A glutamate on a helix of bacterial acyl carrier protein sits ringed by antibody side chains, at a site where acidic residues lie beside hydrophobic ones. The binder is an antibody Fv, with each chain numbered sequentially. All structures and outcomes here are computed; nothing was measured experimentally.

Target: MTDLEKYTNVFTELFAKSADEVKKLHYQDILEWDSVGHMTLISSLEEAFDIMMETDDIIDFESYEKGIEILKKYGVSFDA

Starting Fv: VH: QVQLQESGPGLVKPSQTLSLTCSFSGFSLSNFTLGVGWIRQPSGKGLEWLAYIRSNDKKRYNPSLKSRLTISKDTSKNQVSLKITSVTAADTAVYFCARRFLHRLDYWGQGTLVTVSS VL: DIQMTQSTSSLSASVGDRVTITCRASQRITFYLAWYQQKPGKAVKLLIYYTSTLQSGVPSRFSGSGSGTDYTLTISSLQQEDFATYFCQQYHNRTFTFGQGTKLEIK

In silico complex, binder last:
């Protein structure tokens, strides 16, 4: 399972949406991605990739696409 | 309904190894978000986290006790075990196991008292 | 090496009071701060996680707040069943660290 597949699966499982739907998501686009959903998403990604995100990065994580940029800081390569 | 129950020896002599088992039901260690942790509380004192094990078998230990601790799981039996080597009177405490859900401990057992005495 | 300090070991209060329990981290921490309630003879109960999120089944009179190093648990109108010991807990650098506890007693 690639890092990108692992990343996408955290979103699809948490939000019960398809891969195509989650790739377009921003914070609060759906009811499930509220403040509690956000912290559940962040902590799930930290567990999946065995990382600890900084507070500023947690706050800045506003979308699926932004999250990919942020996780690169933590050694997630997203190589195909 | 998530439930956890500790079992242990009650009494252990100094220098021996303390072995504890956590038996749980209502969840399984098949989801990467879940794990089981061990916490202890000496009489009249606070809580001290000892270790956790995650569903993917990743383990973490309290740094001050790491050399004496071993945590393991048996997924088929829904059990997690903790061993503490070379016990002293300072290891006398109530020992709890708890479900680790992400970064928190959301369900706890009732605890089991272990006394280290000659 | 994070340490969590609950500077008050016990508080006396009456039913109906607003009670605030504080917890200080030895360095700036993330949002992974939880509060637990312990009563003799009962399992420890998670009250609040992610600093301010109420665990399912916990009464709305409980609330949490804080940032950086300073965190609080507030009980807006104390009930008889709320007399217990309260612990904060931080998850940082993959380890759990508890405060020493604050015992809430009847005045």
């Amino acid at each position: 399972m690639t890092d990108l597949e692992k990343y996408t699966n955290v979103f699809t499982e948490l939000f019960a949406k398809s891969a195509d739907e989650v790739k377009k998501l921003h914070y609060q686009d759906i009811l499930e991605w509220d403040s509690v959903g956000h912290m559940t998403l962040i902590s799930s990604l930290e567990e999946a990739f065995d990382i600890m995100m900084e507070t500023d990065d947690i706050i800045d994580f506003e979308s699926y696409e932004k999250g990919i940029e942020i996780l690169k800081k933590y050694g997630v390569s997203f190589d195909a | 309904q998530v439930q956890l129950q500790e079992s242990g020896p009650g009494l252990v002599k100094p220098s021996q190894t303390l072995s504890l088992t956590c038996s749980f039901s209502g969840f399984s260690l098949s989801n990467f978000t879940l794990g089981v942790g061990w916490i202890r509380q000496p009489s009249g004192k606070g809580l001290e986290w000892l270790a956790y094990i995650r569903s993917n078998d990743k383990k973490r230990y309290n740094p001050s006790l790491k050399s004496r601790l071993t945590i393991s799981k048996d997924t088929s039996k829904n059990q997690v075990s903790l061993k503490i080597t070379s016990v002293t009177a300072a290891d006398t405490a109530v020992y709890f196991c708890a479900r680790r859900f992400l970064h928190r401990l959301d369900y706890w057992g009732q605890g089991t008292l272990v006394t280290v005495s000659s | 090496d994070i340490q969590m300090t609950q500077s008050t070991s016990s508080l006396s209060a009456s039913v109906g009071d607003r009670v605030t329990i504080t917890c200080r981290a030895s360095q700036r921490i993330t949002f992974y701060l939880a509060w637990y309630q312990q009563k003799p003879g009962k399992a420890v109960k998670l009250l609040i996680y992610y600093t301010s999120t109420l665990q399912s089944g916990v009464p709305s009179r409980f609330s949490g707040s804080g940032s950086g190093t300073d965190y609080t648990l507030t009980i807006s109108s104390l009930q008889q069943e709320d007399f217990a010991t309260y612990f904060c807990q931080q998850y940082h650098n993959r380890t759990f660290t508890f405060g020493q506890g604050t015992k809430l007693e009847i005045k």

That glutamate is target Glu47, which forms salt bridges with heavy Arg54 and Arg100. Nearby, target Asp50 pairs with heavy Arg54, Lys58 and Arg60 and with light Arg94. The light chain also covers target Met39 and Met52. This design is the current lead until a variant beats it.

Step 1 puts tyrosine in place of heavy Phe32, methionine in place of light Phe31 and phenylalanine in place of light Tyr50. The result is a large predicted loss. Originally, heavy Phe32 (CDR-H1) rests against target Ser44, Glu47 and Ala48, while both light rings meet target Met39. The variant cannot be placed reliably, so the cause is unresolved.

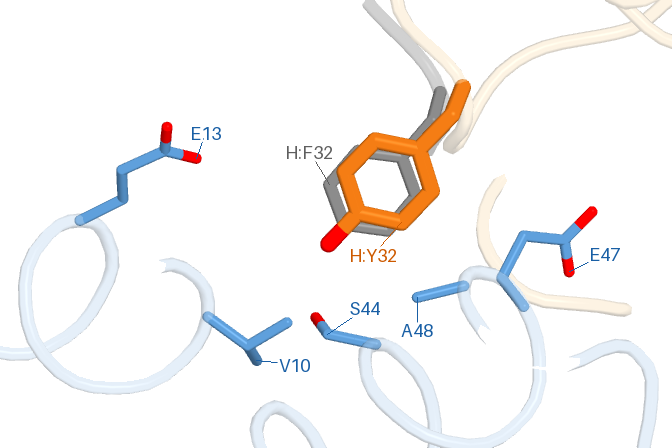
Tyrosine (orange) in place of heavy Phe32 (gray), with target residues including Ser44, Glu47 and Ala48 in blue. Here and below, any dashes link polar atoms that lie close in one sampled model; only those that persist from model to model count as bonds in the text.

Step 2, tryptophan in place of light Thr53 and isoleucine in place of light Asn93, is predicted to be strongly deleterious. The threonine (CDR-L2) touches target Val36, and the asparagine (CDR-L3) grazes target Met52. A bulky indole might crowd the helix, but there is no dependable model to check.

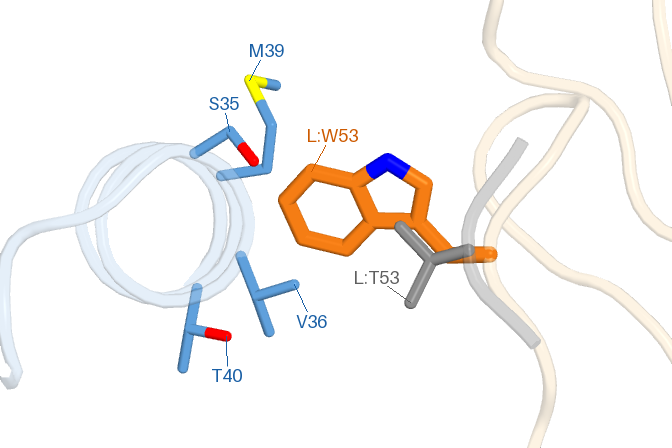
Tryptophan in place of light Thr53, near target Val36, Met39 and Thr40.

Step 3 tries alanine in place of light Tyr50 and arginine in place of light Tyr91, for a large predicted loss. Light Tyr50 (CDR-L2) covers target Met39 and Thr40 and hydrogen-bonds to target Ser43; light Tyr91 (CDR-L3) meets target Met52. The new contacts are uncertain, though a charge beside methionine is plausibly unwelcome.

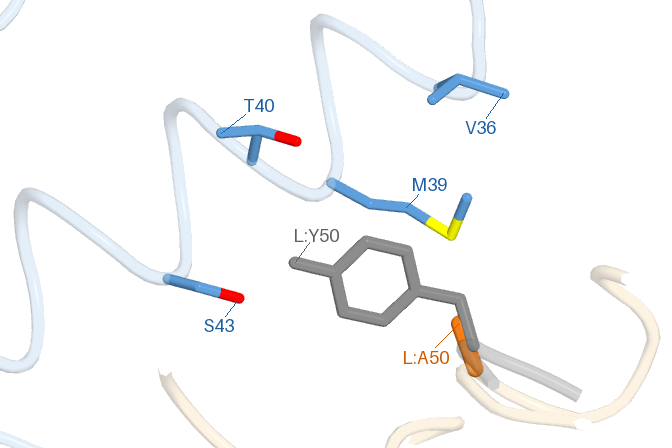
Alanine in place of light Tyr50, with target Met39, Thr40 and Ser43.

Step 4 combines leucine in place of light Tyr32, alanine in place of light Tyr50 and methionine in place of light Tyr91. Predicted binding falls sharply. Light Tyr32 (CDR-L1) lies against target Met39 and Ser43 and hydrogen-bonds to target Glu46. No trustworthy arrangement emerges, but none of these replacements can donate a side-chain hydrogen bond.

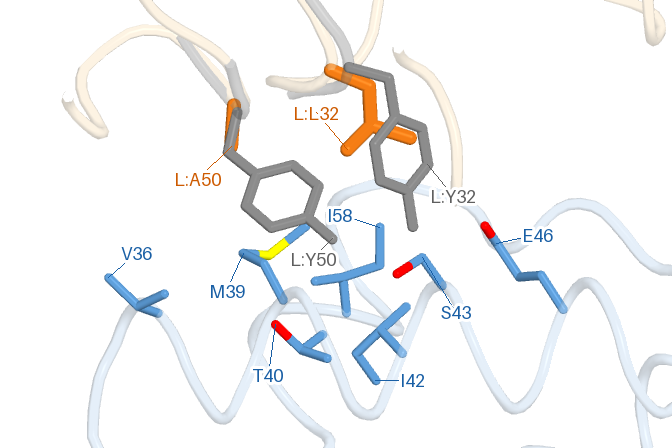
Leucine in place of light Tyr32 and alanine in place of light Tyr50, overlaid on the earlier pose beside target Met39, Ser43 and Glu46.

Step 5 uses serine in place of heavy Leu102, phenylalanine in place of light Tyr50 and lysine in place of light Arg94. Together they are predicted to be deleterious. The serine (CDR-H3) touches target Glu47 instead of Ser43, and the phenylalanine keeps only target Met39. The lysine leaves target Asp50 for a salt bridge with Glu47, while heavy His103 loses its hydrogen bonds to target Glu46 and Glu47. The rearranged polar network apparently fails to compensate.

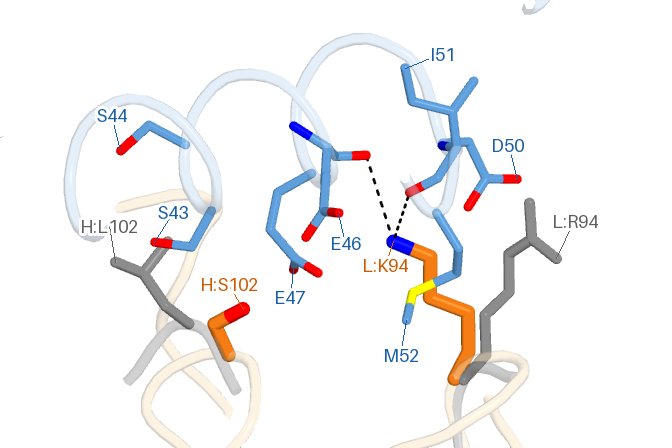
Lysine in place of light Arg94 and serine in place of heavy Leu102, with target Ser43, Glu47 and Asp50.

Step 6 brings isoleucine in place of heavy Arg54, asparagine in place of light Tyr91 and lysine in place of light Arg94. A large predicted loss follows. Heavy Arg54 (CDR-H2) bridges target Glu47 and Asp50, which isoleucine cannot do. That may contribute, although the variant's geometry is unsettled.

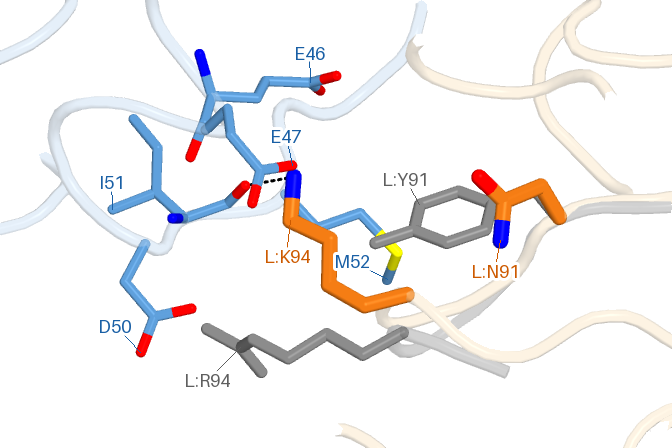
Lysine in place of light Arg94 and asparagine in place of light Tyr91, near target Asp50 and Met52.

Step 7, with glutamate in place of light Tyr32, isoleucine in place of light Tyr50 and valine in place of light Arg94, is predicted to be highly deleterious. No reliable complex results. Chemically, glutamate could repel target Glu46, the tyrosine's former partner, and valine cannot keep the salt bridge to target Asp50.

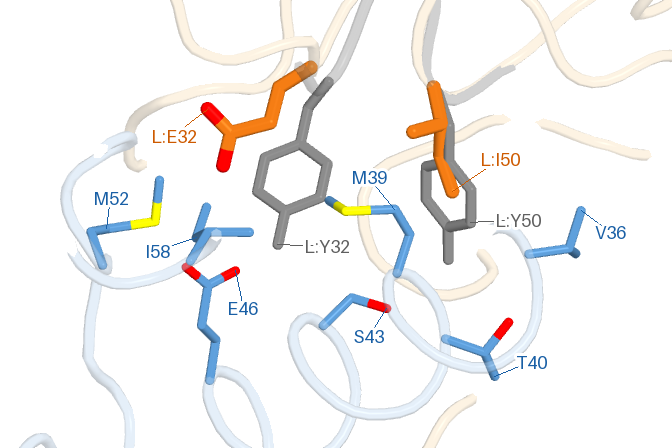
Glutamate in place of light Tyr32 and isoleucine in place of light Tyr50, overlaid on the earlier pose with target Met39 and Glu46.

Step 8 places threonine in place of light Tyr50 and isoleucine in place of light Thr53. The predicted loss is large. The original CDR-L2 pair spans the target helix from Val36 to Ser43. Two beta-branched replacements may fit it poorly, but their positions are too uncertain to tell.

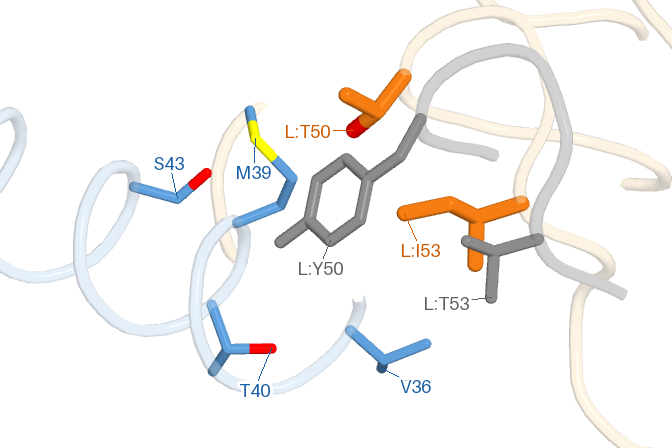
Threonine in place of light Tyr50 and isoleucine in place of light Thr53, along target Val36, Met39 and Ser43.

Step 9 introduces serine in place of heavy Arg60, tyrosine in place of heavy Leu102 and aspartate in place of light Thr53. This is predicted to be strongly deleterious. Without a credible structure, the possible causes include a lost salt bridge to target Asp50, crowding at target Ser43 and a charge against target Val36.

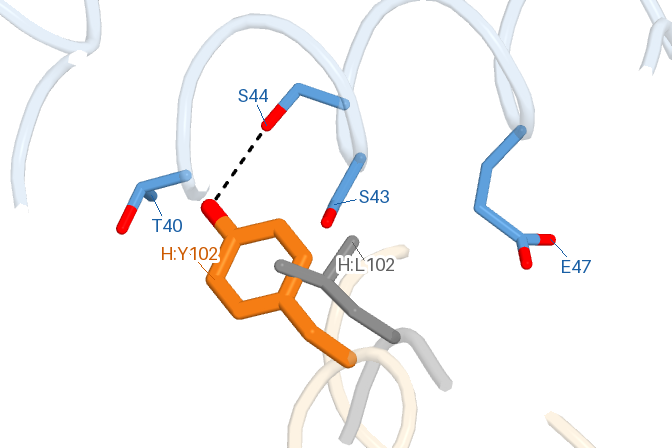
Tyrosine in place of heavy Leu102, beside target Ser43, Ser44 and Glu47.

Step 10 edits CDR-L3, with phenylalanine in place of light Tyr91, aspartate in place of light His92 and tyrosine in place of light Arg94. It gives a predicted gain and becomes the current lead. The phenylalanine maintains packing on target Met52, which the aspartate only brushes. Light Tyr94 gives up the salt bridge but keeps a hydrogen bond to the target Asp50 backbone, adding another to the Met52 backbone and contact with Ile51. Fuller coverage of this loop may outweigh both that bridge and a lost hydrogen bond between heavy His103 and target Glu47.

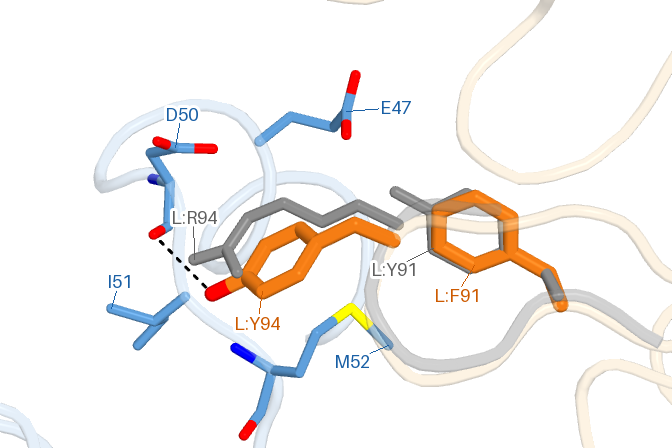
Tyrosine in place of light Arg94 and phenylalanine in place of light Tyr91, with target Asp50, Ile51 and Met52.

Step 11, lysine in place of heavy Thr33 and serine in place of light Asp92, is predicted to be beneficial, and both edits carry forward. Before and after, these positions merely skim target Ser44 and Met52, respectively, so contacts do not explain the result. A more positive binder may simply suit this acidic surface.

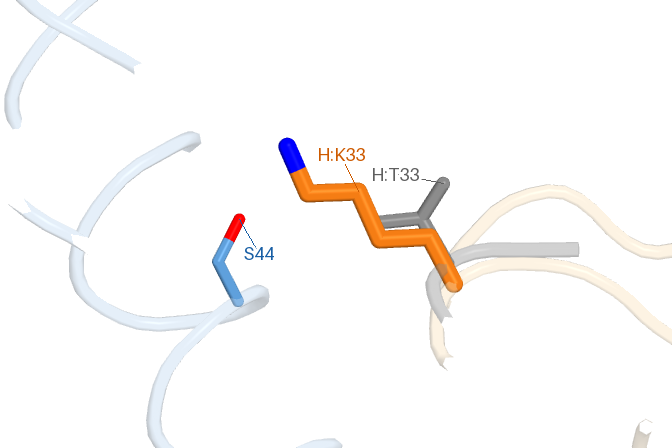
Lysine in place of heavy Thr33, near target Ser44.

Step 12 tests lysine in place of heavy His103 and phenylalanine in place of light Tyr32, yielding a predicted loss. The lysine forms a salt bridge with target Glu46 but abandons histidine's packing on target Ser43 and Glu47. The phenylalanine lacks the hydroxyl that bonded to target Glu46, and light Tyr50 shifts its hydrogen bond from target Ser43 to Thr40. The new charge pair seems a poor exchange.

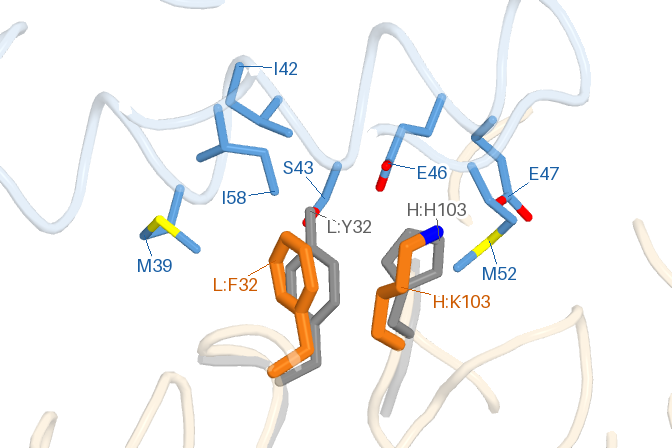
Phenylalanine in place of light Tyr32 and lysine in place of heavy His103, around target Ser43, Glu46 and Glu47.

Step 13 has lysine in place of heavy Arg100, alanine in place of light Thr53 and phenylalanine in place of light Tyr94. The set is predicted to be beneficial and becomes the current lead. Lysine preserves the salt bridge to target Glu47, and alanine still touches target Val36. Phenylalanine lies across target Asp50, Ile51 and Met52 without tyrosine's backbone hydrogen bonds, suggesting that the ring matters more than the hydroxyl. Heavy Leu102 also reaches target Ser44, and no edit can be credited alone.

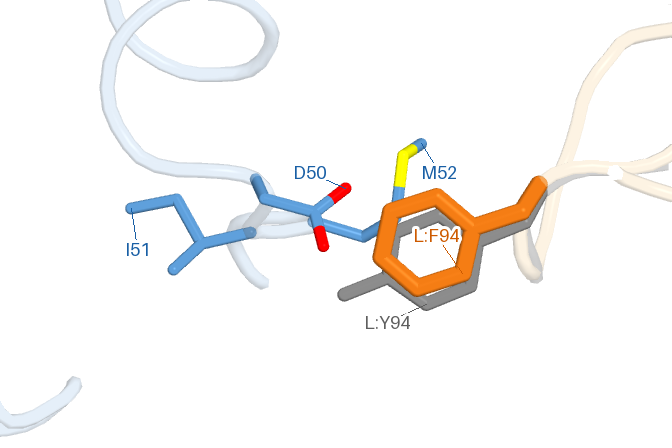
Phenylalanine in place of light Tyr94, with target Asp50, Ile51 and Met52.

Step 14 puts arginine in place of both heavy His103 and light Phe94, which is predicted to be deleterious. The heavy arginine pairs with target Glu46 and Glu47, and the light one with target Asp50. However, these positions lose their packing on target Ser43 and Ile51, and heavy Arg60 loses its salt bridge. Shape may matter more here than added charge.

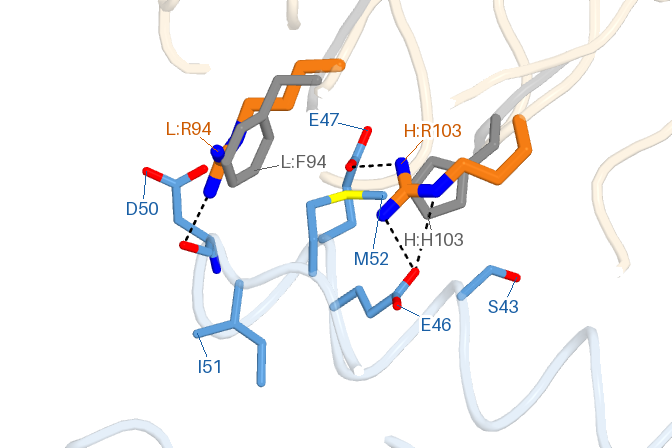
Arginine in place of heavy His103 and light Phe94, near target Glu46, Glu47 and Asp50.

Step 15 takes isoleucine in place of heavy Phe32, lysine in place of heavy Arg54 and valine in place of heavy Leu102. The outcome is a large predicted loss. Lysine reproduces arginine's contacts, but isoleucine scarcely reaches target Glu47, and valine retains only target Ser43. Heavy His103 also slips off target Glu47. Thinner packing along the helix is the likeliest explanation.

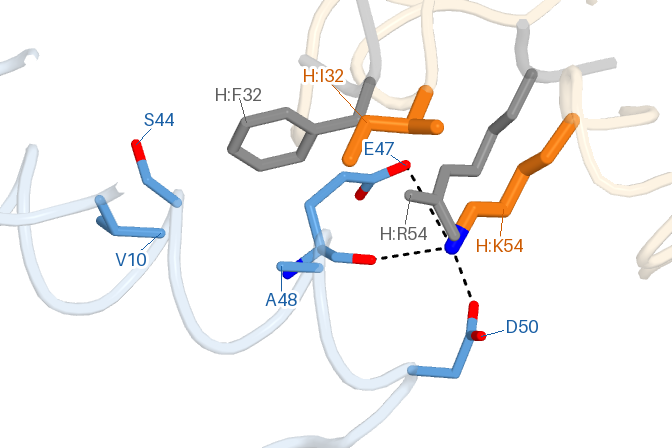
Lysine in place of heavy Arg54 and isoleucine in place of heavy Phe32, with target Ser44, Glu47 and Asp50.

Step 16, leucine in place of light Phe31 and isoleucine in place of light Tyr50, is predicted to be neutral, so the current lead stays. Both replacements hold target Met39, while the rings' contacts with target Thr40, Ser43, Thr55, Ile58 and Ile59 disappear. Target Asp50 trades salt bridges with heavy Lys58 and Arg60 for a hydrogen bond with heavy Asn56. The contacts do not explain why this costs so little.

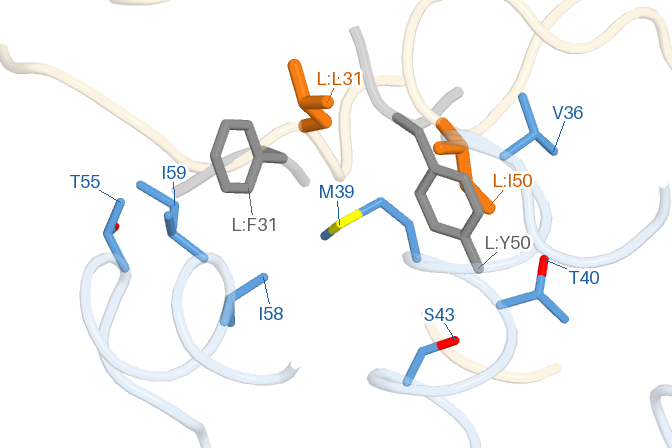
Isoleucine in place of light Tyr50 and leucine in place of light Phe31, beside target Met39, Ser43 and Ile58.

The best design overall comes from step 13, a large predicted gain over the start with a confidently modelled interface. It carries heavy Lys33 and Lys100 and light Ala53, Phe91, Ser92 and Phe94.

Final Fv: VH: QVQLQESGPGLVKPSQTLSLTCSFSGFSLSNFKLGVGWIRQPSGKGLEWLAYIRSNDKKRYNPSLKSRLTISKDTSKNQVSLKITSVTAADTAVYFCARKFLHRLDYWGQGTLVTVSS VL: DIQMTQSTSSLSASVGDRVTITCRASQRITFYLAWYQQKPGKAVKLLIYYTSALQSGVPSRFSGSGSGTDYTLTISSLQQEDFATYFCQQFSNFTFTFGQGTKLEIK

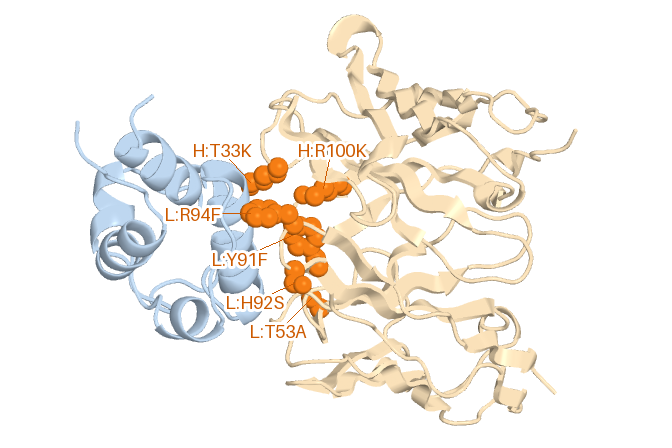
The final complex, with the target pale blue, the binder pale orange and side chains differing from the start as orange spheres.

The predictions favor positive side chains around target Glu47 and Asp50, supplied by heavy positions 54, 58, 60 and 100. They also favor close helix packing by heavy Phe32 and Leu102, with heavy His103 and light Tyr32 hydrogen-bonding to target Glu46. Aromatic rings at light 91 and 94 suit the target's Met52 loop, and a small residue suffices at light 53. Light 31 and 50 provide hydrophobic cover for target Met39, though in the final background they need not be aromatic.

Because the edits came in groups, the cautions are inferences: avoid shrinking the heavy-chain packing residues, putting bulk or charge at light 53, facing target Glu46 with an acid, or trading good packing for extra salt bridges.